# Designing a minibinder against a Dictyostelium phosphatase domain

The target is the tyrosine-protein phosphatase domain of MAP kinase phosphatase with leucine-rich repeats protein 2, from Dictyostelium discoideum.

Target sequence: VPDLIIDKLYLGCRECAMNKSWLKDNNVTHILTVANFKPLYPDLFKYLIINIEDVDEANIYQHFKEMNAFIDEGREKGGVLIHCRAGVSRSASATMAFIMMKNSLKFQEAFDITIKGRPRIYPNIGFINQLKKFEKDLFK

Starting binder sequence: MKLEIMKVVSFYKGEKYGYLFIFDDEEGLLFGVRMEDKEHFEKFVSLLMEKLEGVKSKEEFYEAVRKVFEENPEFLEYVDPLDLLRLRKLLD

In silico complex, binder last:
Amino acid sequence: VPDLIIDKLYLGCRECAMNKSWLKDNNVTHILTVANFKPLYPDLFKYLIINIEDVDEANIYQHFKEMNAFIDEGREKGGVLIHCRAGVSRSASATMAFIMMKNSLKFQEAFDITIKGRPRIYPNIGFINQLKKFEKDLFK
Amino acid sequence: MKLEIMKVVSFYKGEKYGYLFIFDDEEGLLFGVRMEDKEHFEKFVSLLMEKLEGVKSKEEFYEAVRKVFEENPEFLEYVDPLDLLRLRKLLD
Repeated sequence: VPDLIIDKLYLGCRECAMNKSWLKDNNVTHILTVANFKPLYPDLFKYLIINIEDVDEANIYQHFKEMNAFIDEGREKGGVLIHCRAGVSRSASATMAFIMMKNSLKFQEAFDITIKGRPRIYPNIGFINQLKKFEKDLFK
Repeated sequence: MKLEIMKVVSFYKGEKYGYLFIFDDEEGLLFGVRMEDKEHFEKFVSLLMEKLEGVKSKEEFYEAVRKVFEENPEFLEYVDPLDLLRLRKLLD
């Protein structure tokens, strides 16, 4: 089951993205997939696919602005599911970057909010470093 | 070298994780760990902060980390499995 992180923003795993009835019942309109998965229900939901692996060397930072715009649009229209395979690293990083940008929050505050909604998150070390770089961009 | 220490403790929904991230203002993330068990996490953080006083280089930083684990090997039992391989390489 997807976890609600902030209003109209859900974080989950691959299995969460497969649960069509739950997504419709909770007014999800947009799905951000941070993995190499094809859209399952392209006629029902608007998709953005960011094809990166959950490894330290993957460049997630270059996608933060694009993902943030998509999440913003989704929350305006209905609701957003952000997911990857396990819902703990790639999608968690995307969620944190959005919270940092949207609420003008630093890394620690975004992490605190996200983990309260989904306690199992643990972005890989490379993504943590990239989130700190994004923080510097936002607070310079 | 200027270290930024970020400590997060989560007990929400029965999770028992402490997170410690230590950043250098020029290098970025130097050390990150998730530890199970609040008591051992808090003791680990306290001992590490003590050893980091006066640290001026990356080499001294990692030597301080090594010393904490050498003097308190029981902490390894509480380190998240995802961190153990990276940690062992760091401690070599």

All structures and changes in binding described here are computed predictions, and none has been checked by experiment.

## Trial 1: F21E and L29E

Swapping F21 and L29 of the binder for glutamate is predicted to be severely damaging. In the starting design, F21 on strand 2 sits among target F107, F111, Y122 and I128, while loop residue L29 rests against target I125 and I128. The variant cannot be placed reliably on the target, probably because burying carboxylates on this nonpolar surface is costly. The starting design remains the parent sequence, the best so far and the basis for the next swap.

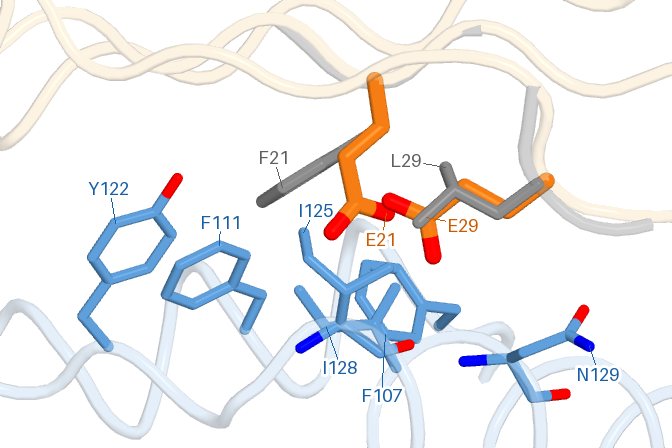
F21E and L29E laid onto the earlier pose, with old side chains gray, new ones orange, and target F107, F111, Y122, I125, I128 and N129 blue. In every panel, a dashed line is a polar contact in that particular model; the text goes by what most predictions agree on, which may be fewer bonds.

## Trial 2: V8F

The V8F swap, on binder strand 1, is predicted to be advantageous. Valine touches only target F111, whereas phenylalanine also reaches Q108 and D112. Covering more of this target helix appears to outweigh two losses: binder K7's backbone hydrogen bond to target Q108, and binder Y19's contact with target I115. V8F joins the parent sequence.

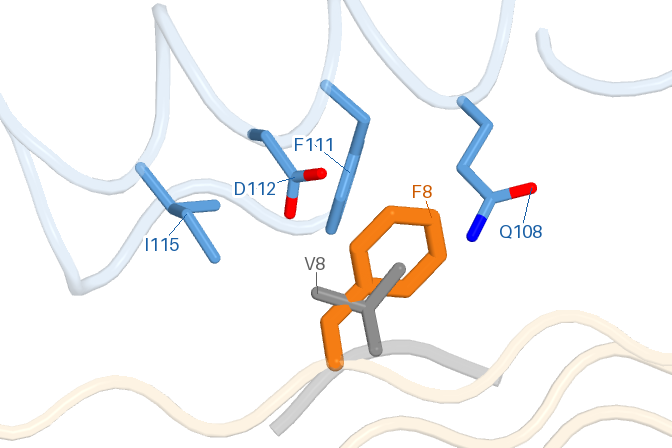
V8F beside target Q108, F111, D112 and I115.

## Trial 3: V33L

On binder strand 3, V33L is predicted to be tolerated, with no clear change. Both side chains merely graze target Y122, so the extra carbon seems to add little, although binder Y19 regains its contact with target I115. The swap is not kept.

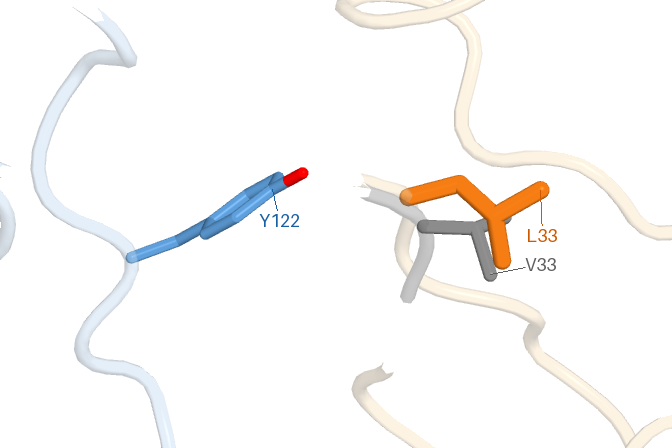
V33L near target Y122.

## Trial 4: Y17F and L82K

Together, Y17F and L82K are predicted to be advantageous. On binder strand 2, Y17 lies against target R120, while F17 has no consistent partner. On binder helix 4, L82 makes no lasting contact, but K82 lies along target Y122 and hydrogen bonds to its backbone. Binder L29 also gains contact with target N129. Lysine plausibly suits this loop, offering a hydrocarbon stem to the ring and an amine to the carbonyl, but neither swap is tested alone. Both enter the parent sequence.

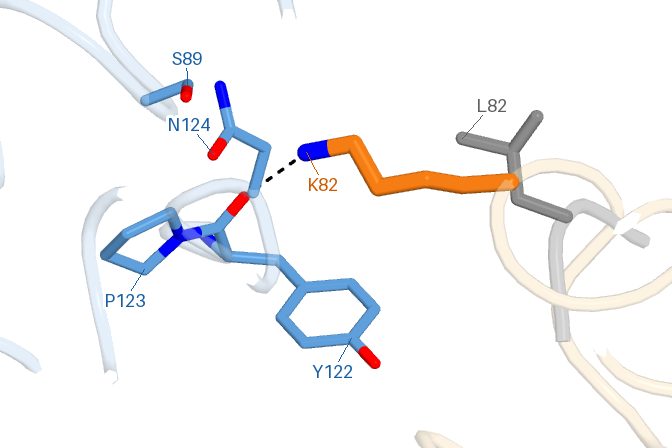
L82K with target S89, Y122, P123 and N124.

## Trial 5: K38I

The prediction for K38I is that it is tolerated, leaving binding much the same. Neither lysine nor isoleucine engages the target from this position on binder helix 1, which probably explains the indifference. The parent sequence stays as it is.

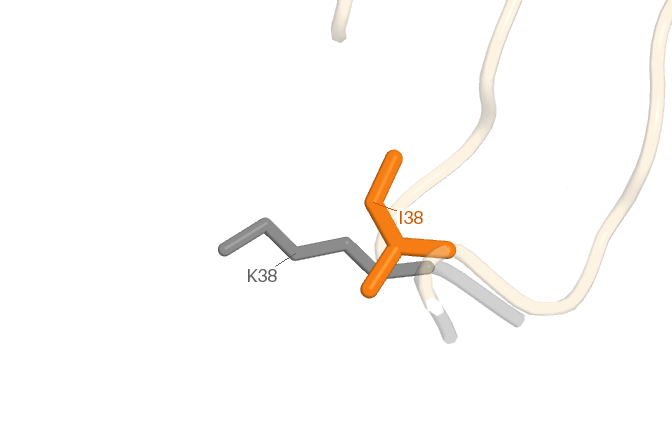
K38I, with no target residue near enough to draw.

## Trial 6: Y19H and F23E

Combining Y19H and F23E on binder strand 2 is predicted to be strongly damaging. Histidine keeps tyrosine's contacts with target F111 and Y122 but loses I115 and the hydrogen bond to the I121 backbone. E23 replaces phenylalanine's packing against target I128 and K132 with a salt bridge to K132. The binder shifts, and among other losses its E4 no longer pairs with that lysine. The new charge pair may be poor compensation for nonpolar packing, though the two swaps cannot be separated. Neither is kept.

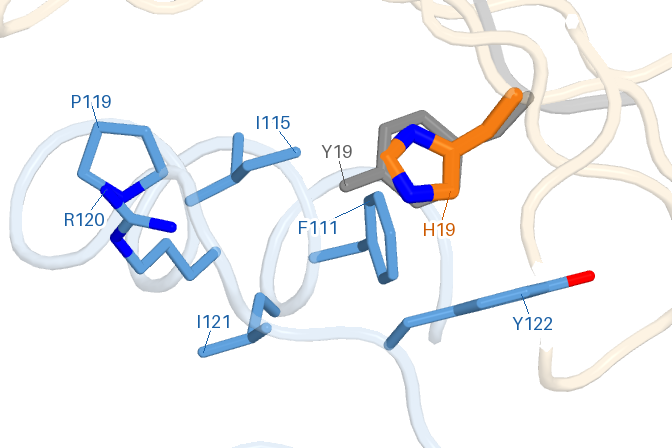
Y19H among target F111, I115, I121 and Y122.

## Trial 7: D92N

At the binder's C terminus, D92N is predicted to be tolerated and essentially neutral. Neither residue holds a contact with the target, so the charge seems unimportant here. Binder L29 stops packing against target N129, at no evident cost. The parent sequence retains D92.

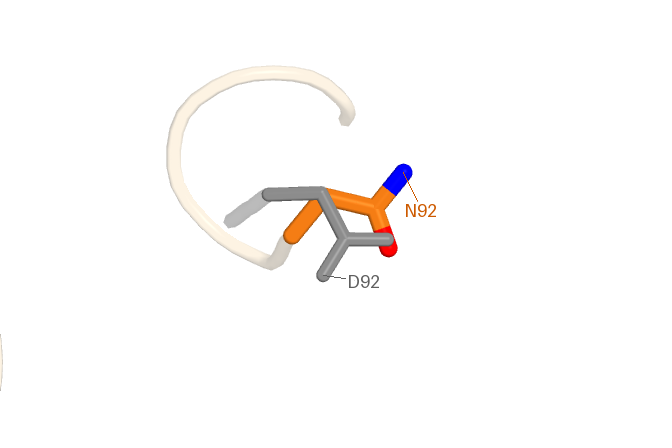
D92N, with no target residue within drawing range.

## Trial 8: S10I

S10I, on binder strand 1, is predicted to be highly damaging. Serine touches target I115 and P119 and hydrogen bonds to the P119 backbone; isoleucine keeps only I115. Binder Y12 also loses contact with target R120, which gains a salt bridge to binder E15. A bulky, branched side chain may fit poorly beside this target loop, where a small polar one sits easily. S10 stays.

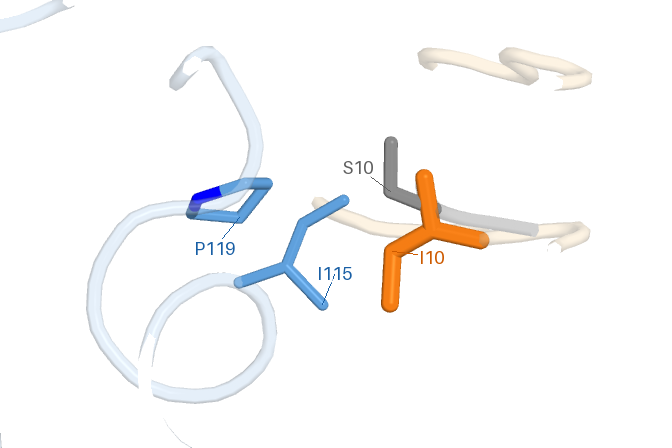
S10I beside target I115 and P119.

## Trial 9: D83Y

On binder helix 4, the D83Y swap is predicted to be severely damaging. Aspartate both touches and hydrogen bonds to target Y122. Tyrosine instead reaches target I125 and the P123 backbone, while binder F21 loses its packing and R34 its backbone hydrogen bond with Y122. The likely cost is disruption around that target tyrosine, which a new salt bridge from binder K82 to target D54 does not offset. The parent sequence is unchanged.

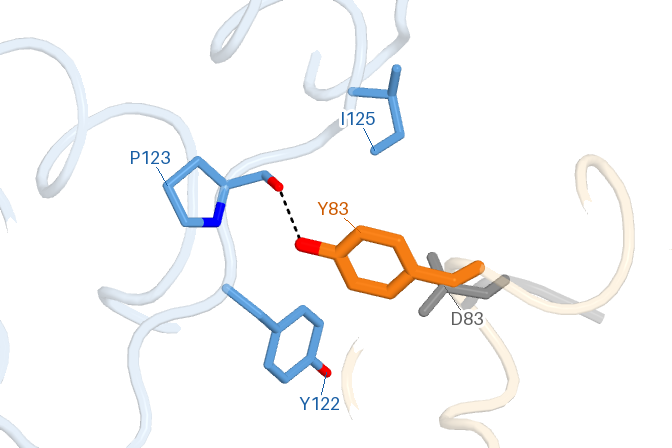
D83Y with target Y122, P123 and I125.

## Trial 10: Y19V and K38I

Pairing Y19V with K38I is predicted to be advantageous. On binder strand 2, valine keeps only target F111, giving up I115, Y122 and the hydrogen bond to the I121 backbone. Other binder residues adjust: F17 now meets target I115 and P119, and R34 bonds to the P119 backbone. Meanwhile, binder S10 lets go of target P119, and binder D25 of target K136.

Binder position 38 still makes no lasting contact, and K38I alone was neutral in this same parent sequence, so Y19V is the probable source of the gain. A smaller side chain may let its neighbors settle against the target. Both swaps are carried forward.

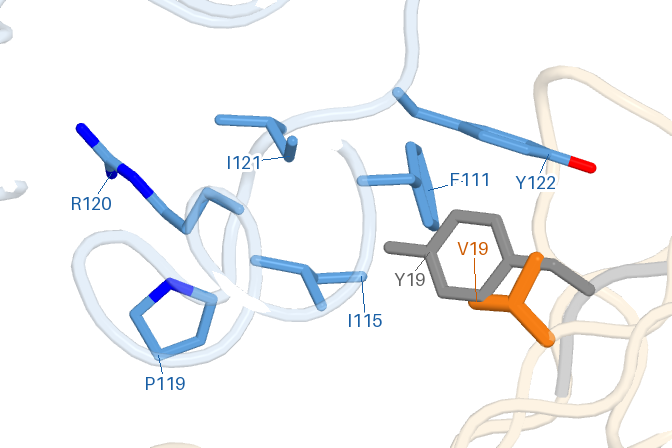
Y19V among target F111, I115, P119, I121 and Y122.

## Trial 11: D80L and K82R

D80L and K82R are predicted to be tolerated, without a net gain. In a binder loop, L80 packs against target Y122, which aspartate only brushed. Binder R82 preserves lysine's contacts with Y122 and adds a hydrogen bond to the target P123 backbone. The contacts do not explain why these additions bring no benefit, and neither swap is adopted.

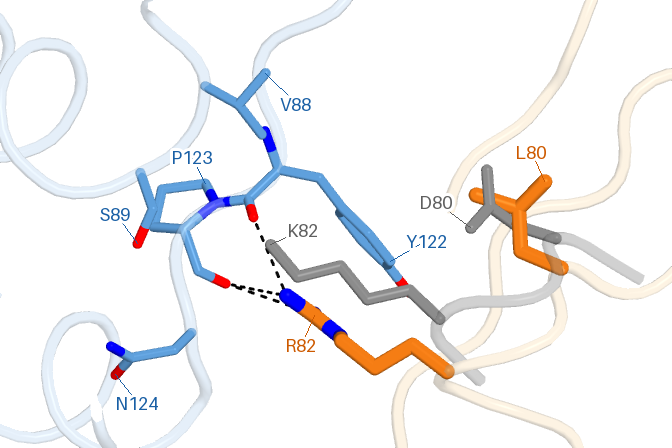
K82R and D80L near target V88, S89, Y122, P123 and N124.

## Trial 12: L29E

By itself, L29E is predicted to be strongly damaging. This binder loop residue keeps its backbone hydrogen bond to target N129 and its contact with I125, but loses I128. Two target isoleucines offer nothing to stabilize a charge, so the position appears to need a hydrophobic side chain. L29 remains in the parent sequence.

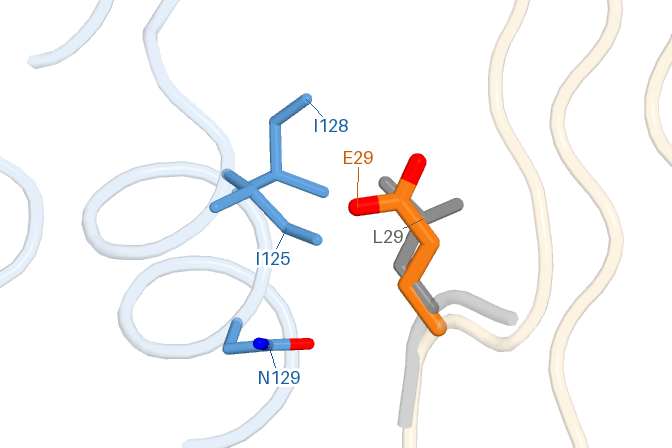
L29E against target I125, I128 and N129.

## Trial 13: S10I and D83L

The double swap S10I and D83L is predicted to be very damaging. Binder S10 now only skims target I115 and K116, and I10 packs against I115. Binder L83 still touches target Y122 but cannot supply aspartate's hydrogen bond. Binder Y12 loses target R120, and binder R34 loses target I121 and Y122. Both added bulk at position 10 and lost polarity at 83 may contribute, in unknown shares. The pair is dropped.

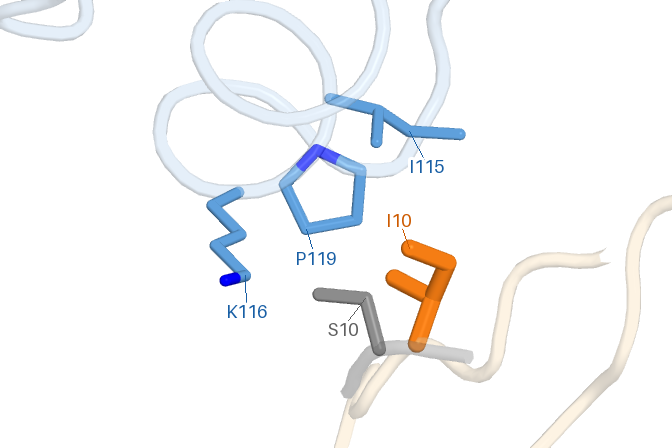
S10I near target I115, K116 and P119.

## Trial 14: E4Y and F11I

On binder strand 1, E4Y with F11I is predicted to be severely damaging. E4 forms a salt bridge with target K132, whereas tyrosine finds no stable partner. Position 11 hardly reaches target P119 with either side chain, and binder R34 loses its bond to the target I121 backbone. The missing charge pair is a plausible cause, but an effect of F11I cannot be excluded. Neither swap is retained.

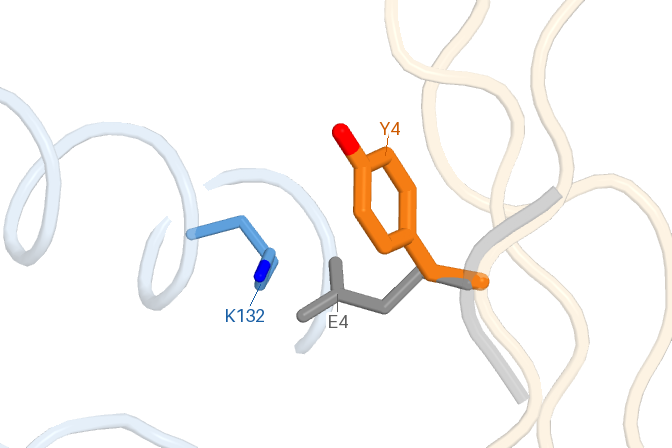
E4Y beside target K132.

## Trial 15: G32Y

G32Y is predicted to be damaging. Glycine on binder strand 3 scarcely meets target Y122, while tyrosine packs against both Y122 and I128. However, binder F21 and K82 lose interactions with target Y122, and binder R34 loses its bond to target I121. The new ring seems to crowd an already occupied site, and the parent sequence keeps glycine.

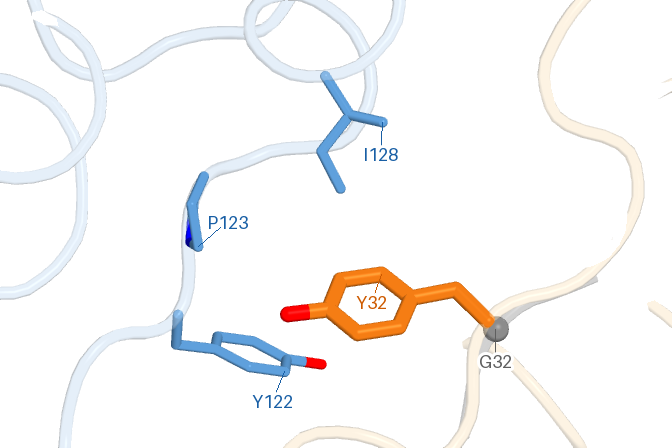
G32Y with target Y122, P123 and I128.

## Trial 16: F8N and K82R

Made together, F8N and K82R are predicted to be tolerated, with little difference overall. Binder N8 keeps target F111, loses packing against Q108 and hydrogen bonds to D112, while binder K7 recovers its backbone bond to Q108. Binder R82 still lies against target Y122 but bonds to the backbone of R120 instead. Polar contacts may be compensating for the lost ring. The swaps are not carried forward.

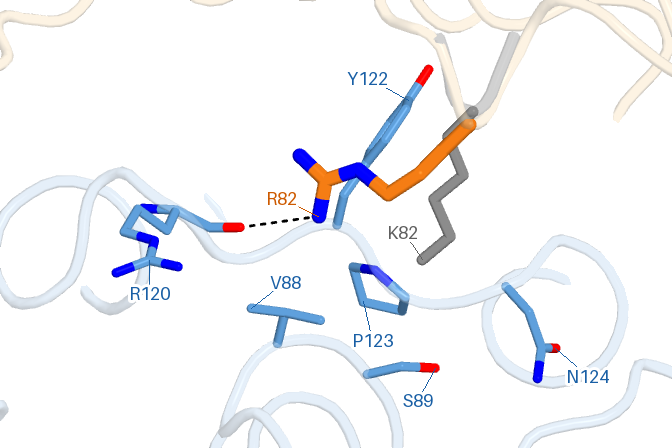
K82R near target R120, Y122, P123 and N124.

## Trial 17: F11L

The F11L swap on binder strand 1 is predicted to be tolerated, on a par with the parent sequence. Leucine, like phenylalanine, makes only glancing contact with target P119, suggesting that the interface does not need a ring here. F11 is left in place.

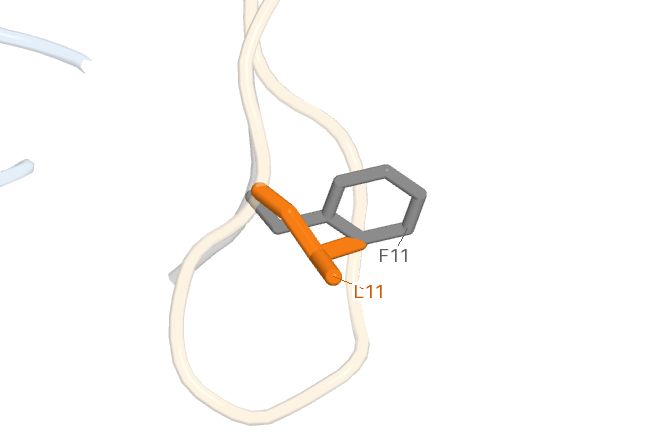
F11L, with no target residue close enough to show.

## Trial 18: M6Y and L29V

M6Y combined with L29V is predicted to be damaging. On binder strand 1, tyrosine keeps methionine's contacts with target F107 and Q108 and adds packing and a hydrogen bond to K132. The shorter binder V29 touches target I125 and N129 but misses I128. Elsewhere in the binder, F8 and S10 gain contacts while F17 and V19 lose theirs. Lost hydrophobic packing may outweigh the additions, although either swap could be responsible. Both are set aside.

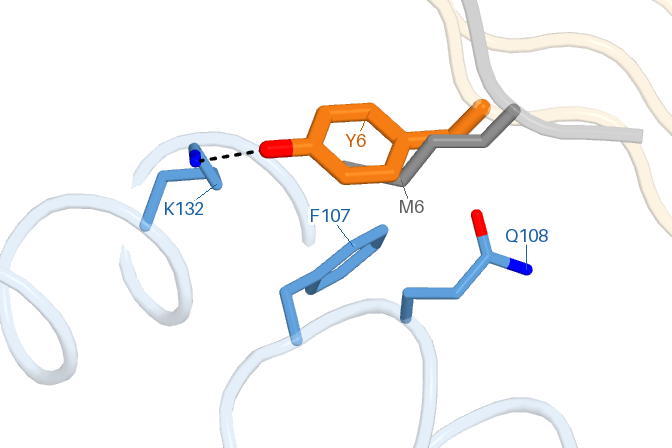
M6Y beside target F107, Q108 and K132.

## The resulting design and what the target favors

The best design is the parent sequence from trial 10, carrying V8F, Y17F, Y19V, K38I and L82K. It is predicted to bind far better than the start, and its interface is modelled with confidence.

Final binder sequence: MKLEIMKFVSFYKGEKFGVLFIFDDEEGLLFGVRMEDIEHFEKFVSLLMEKLEGVKSKEEFYEAVRKVFEENPEFLEYVDPKDLLRLRKLLD

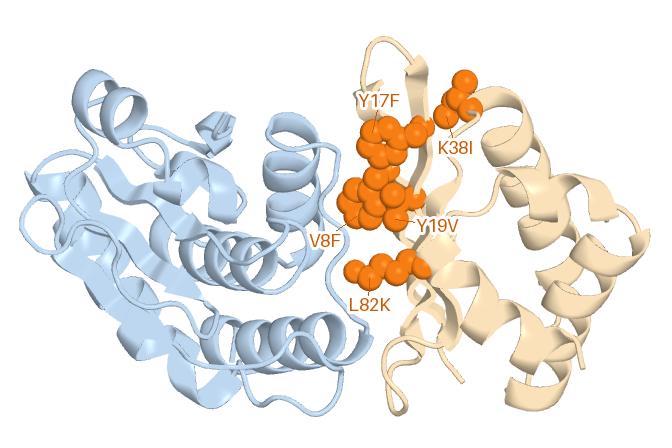
The whole final complex, with the target pale blue, the binder pale orange and side chains that differ from the start as orange spheres.

The predictions favor a hydrophobic binder face over target F107, F111, I115, I125 and I128. Binder M6, F8, F17, V19, F21, F23 and L29 supply it. Size matters locally: phenylalanine is preferred to valine at position 8, valine appears preferable to tyrosine at 19, and leucine at 29 reaches target I128 where the alternatives fall short.

Around target Y122 and its loop, the models favor hydrogen bonding from binder D83, R34 and a long basic residue at 82. Salt bridges from binder E4 to target K132 and from binder R86 to target D56 complete the interface. Binder positions 33, 38 and 92 appear indifferent to the swaps tried.

The predictions disfavor acidic residues on the hydrophobic face, bulk at binder positions 10 and 32, and replacements for D83 that give up its hydrogen bond to target Y122. A larger side chain is best judged by what its neighbors lose as well as by what it gains.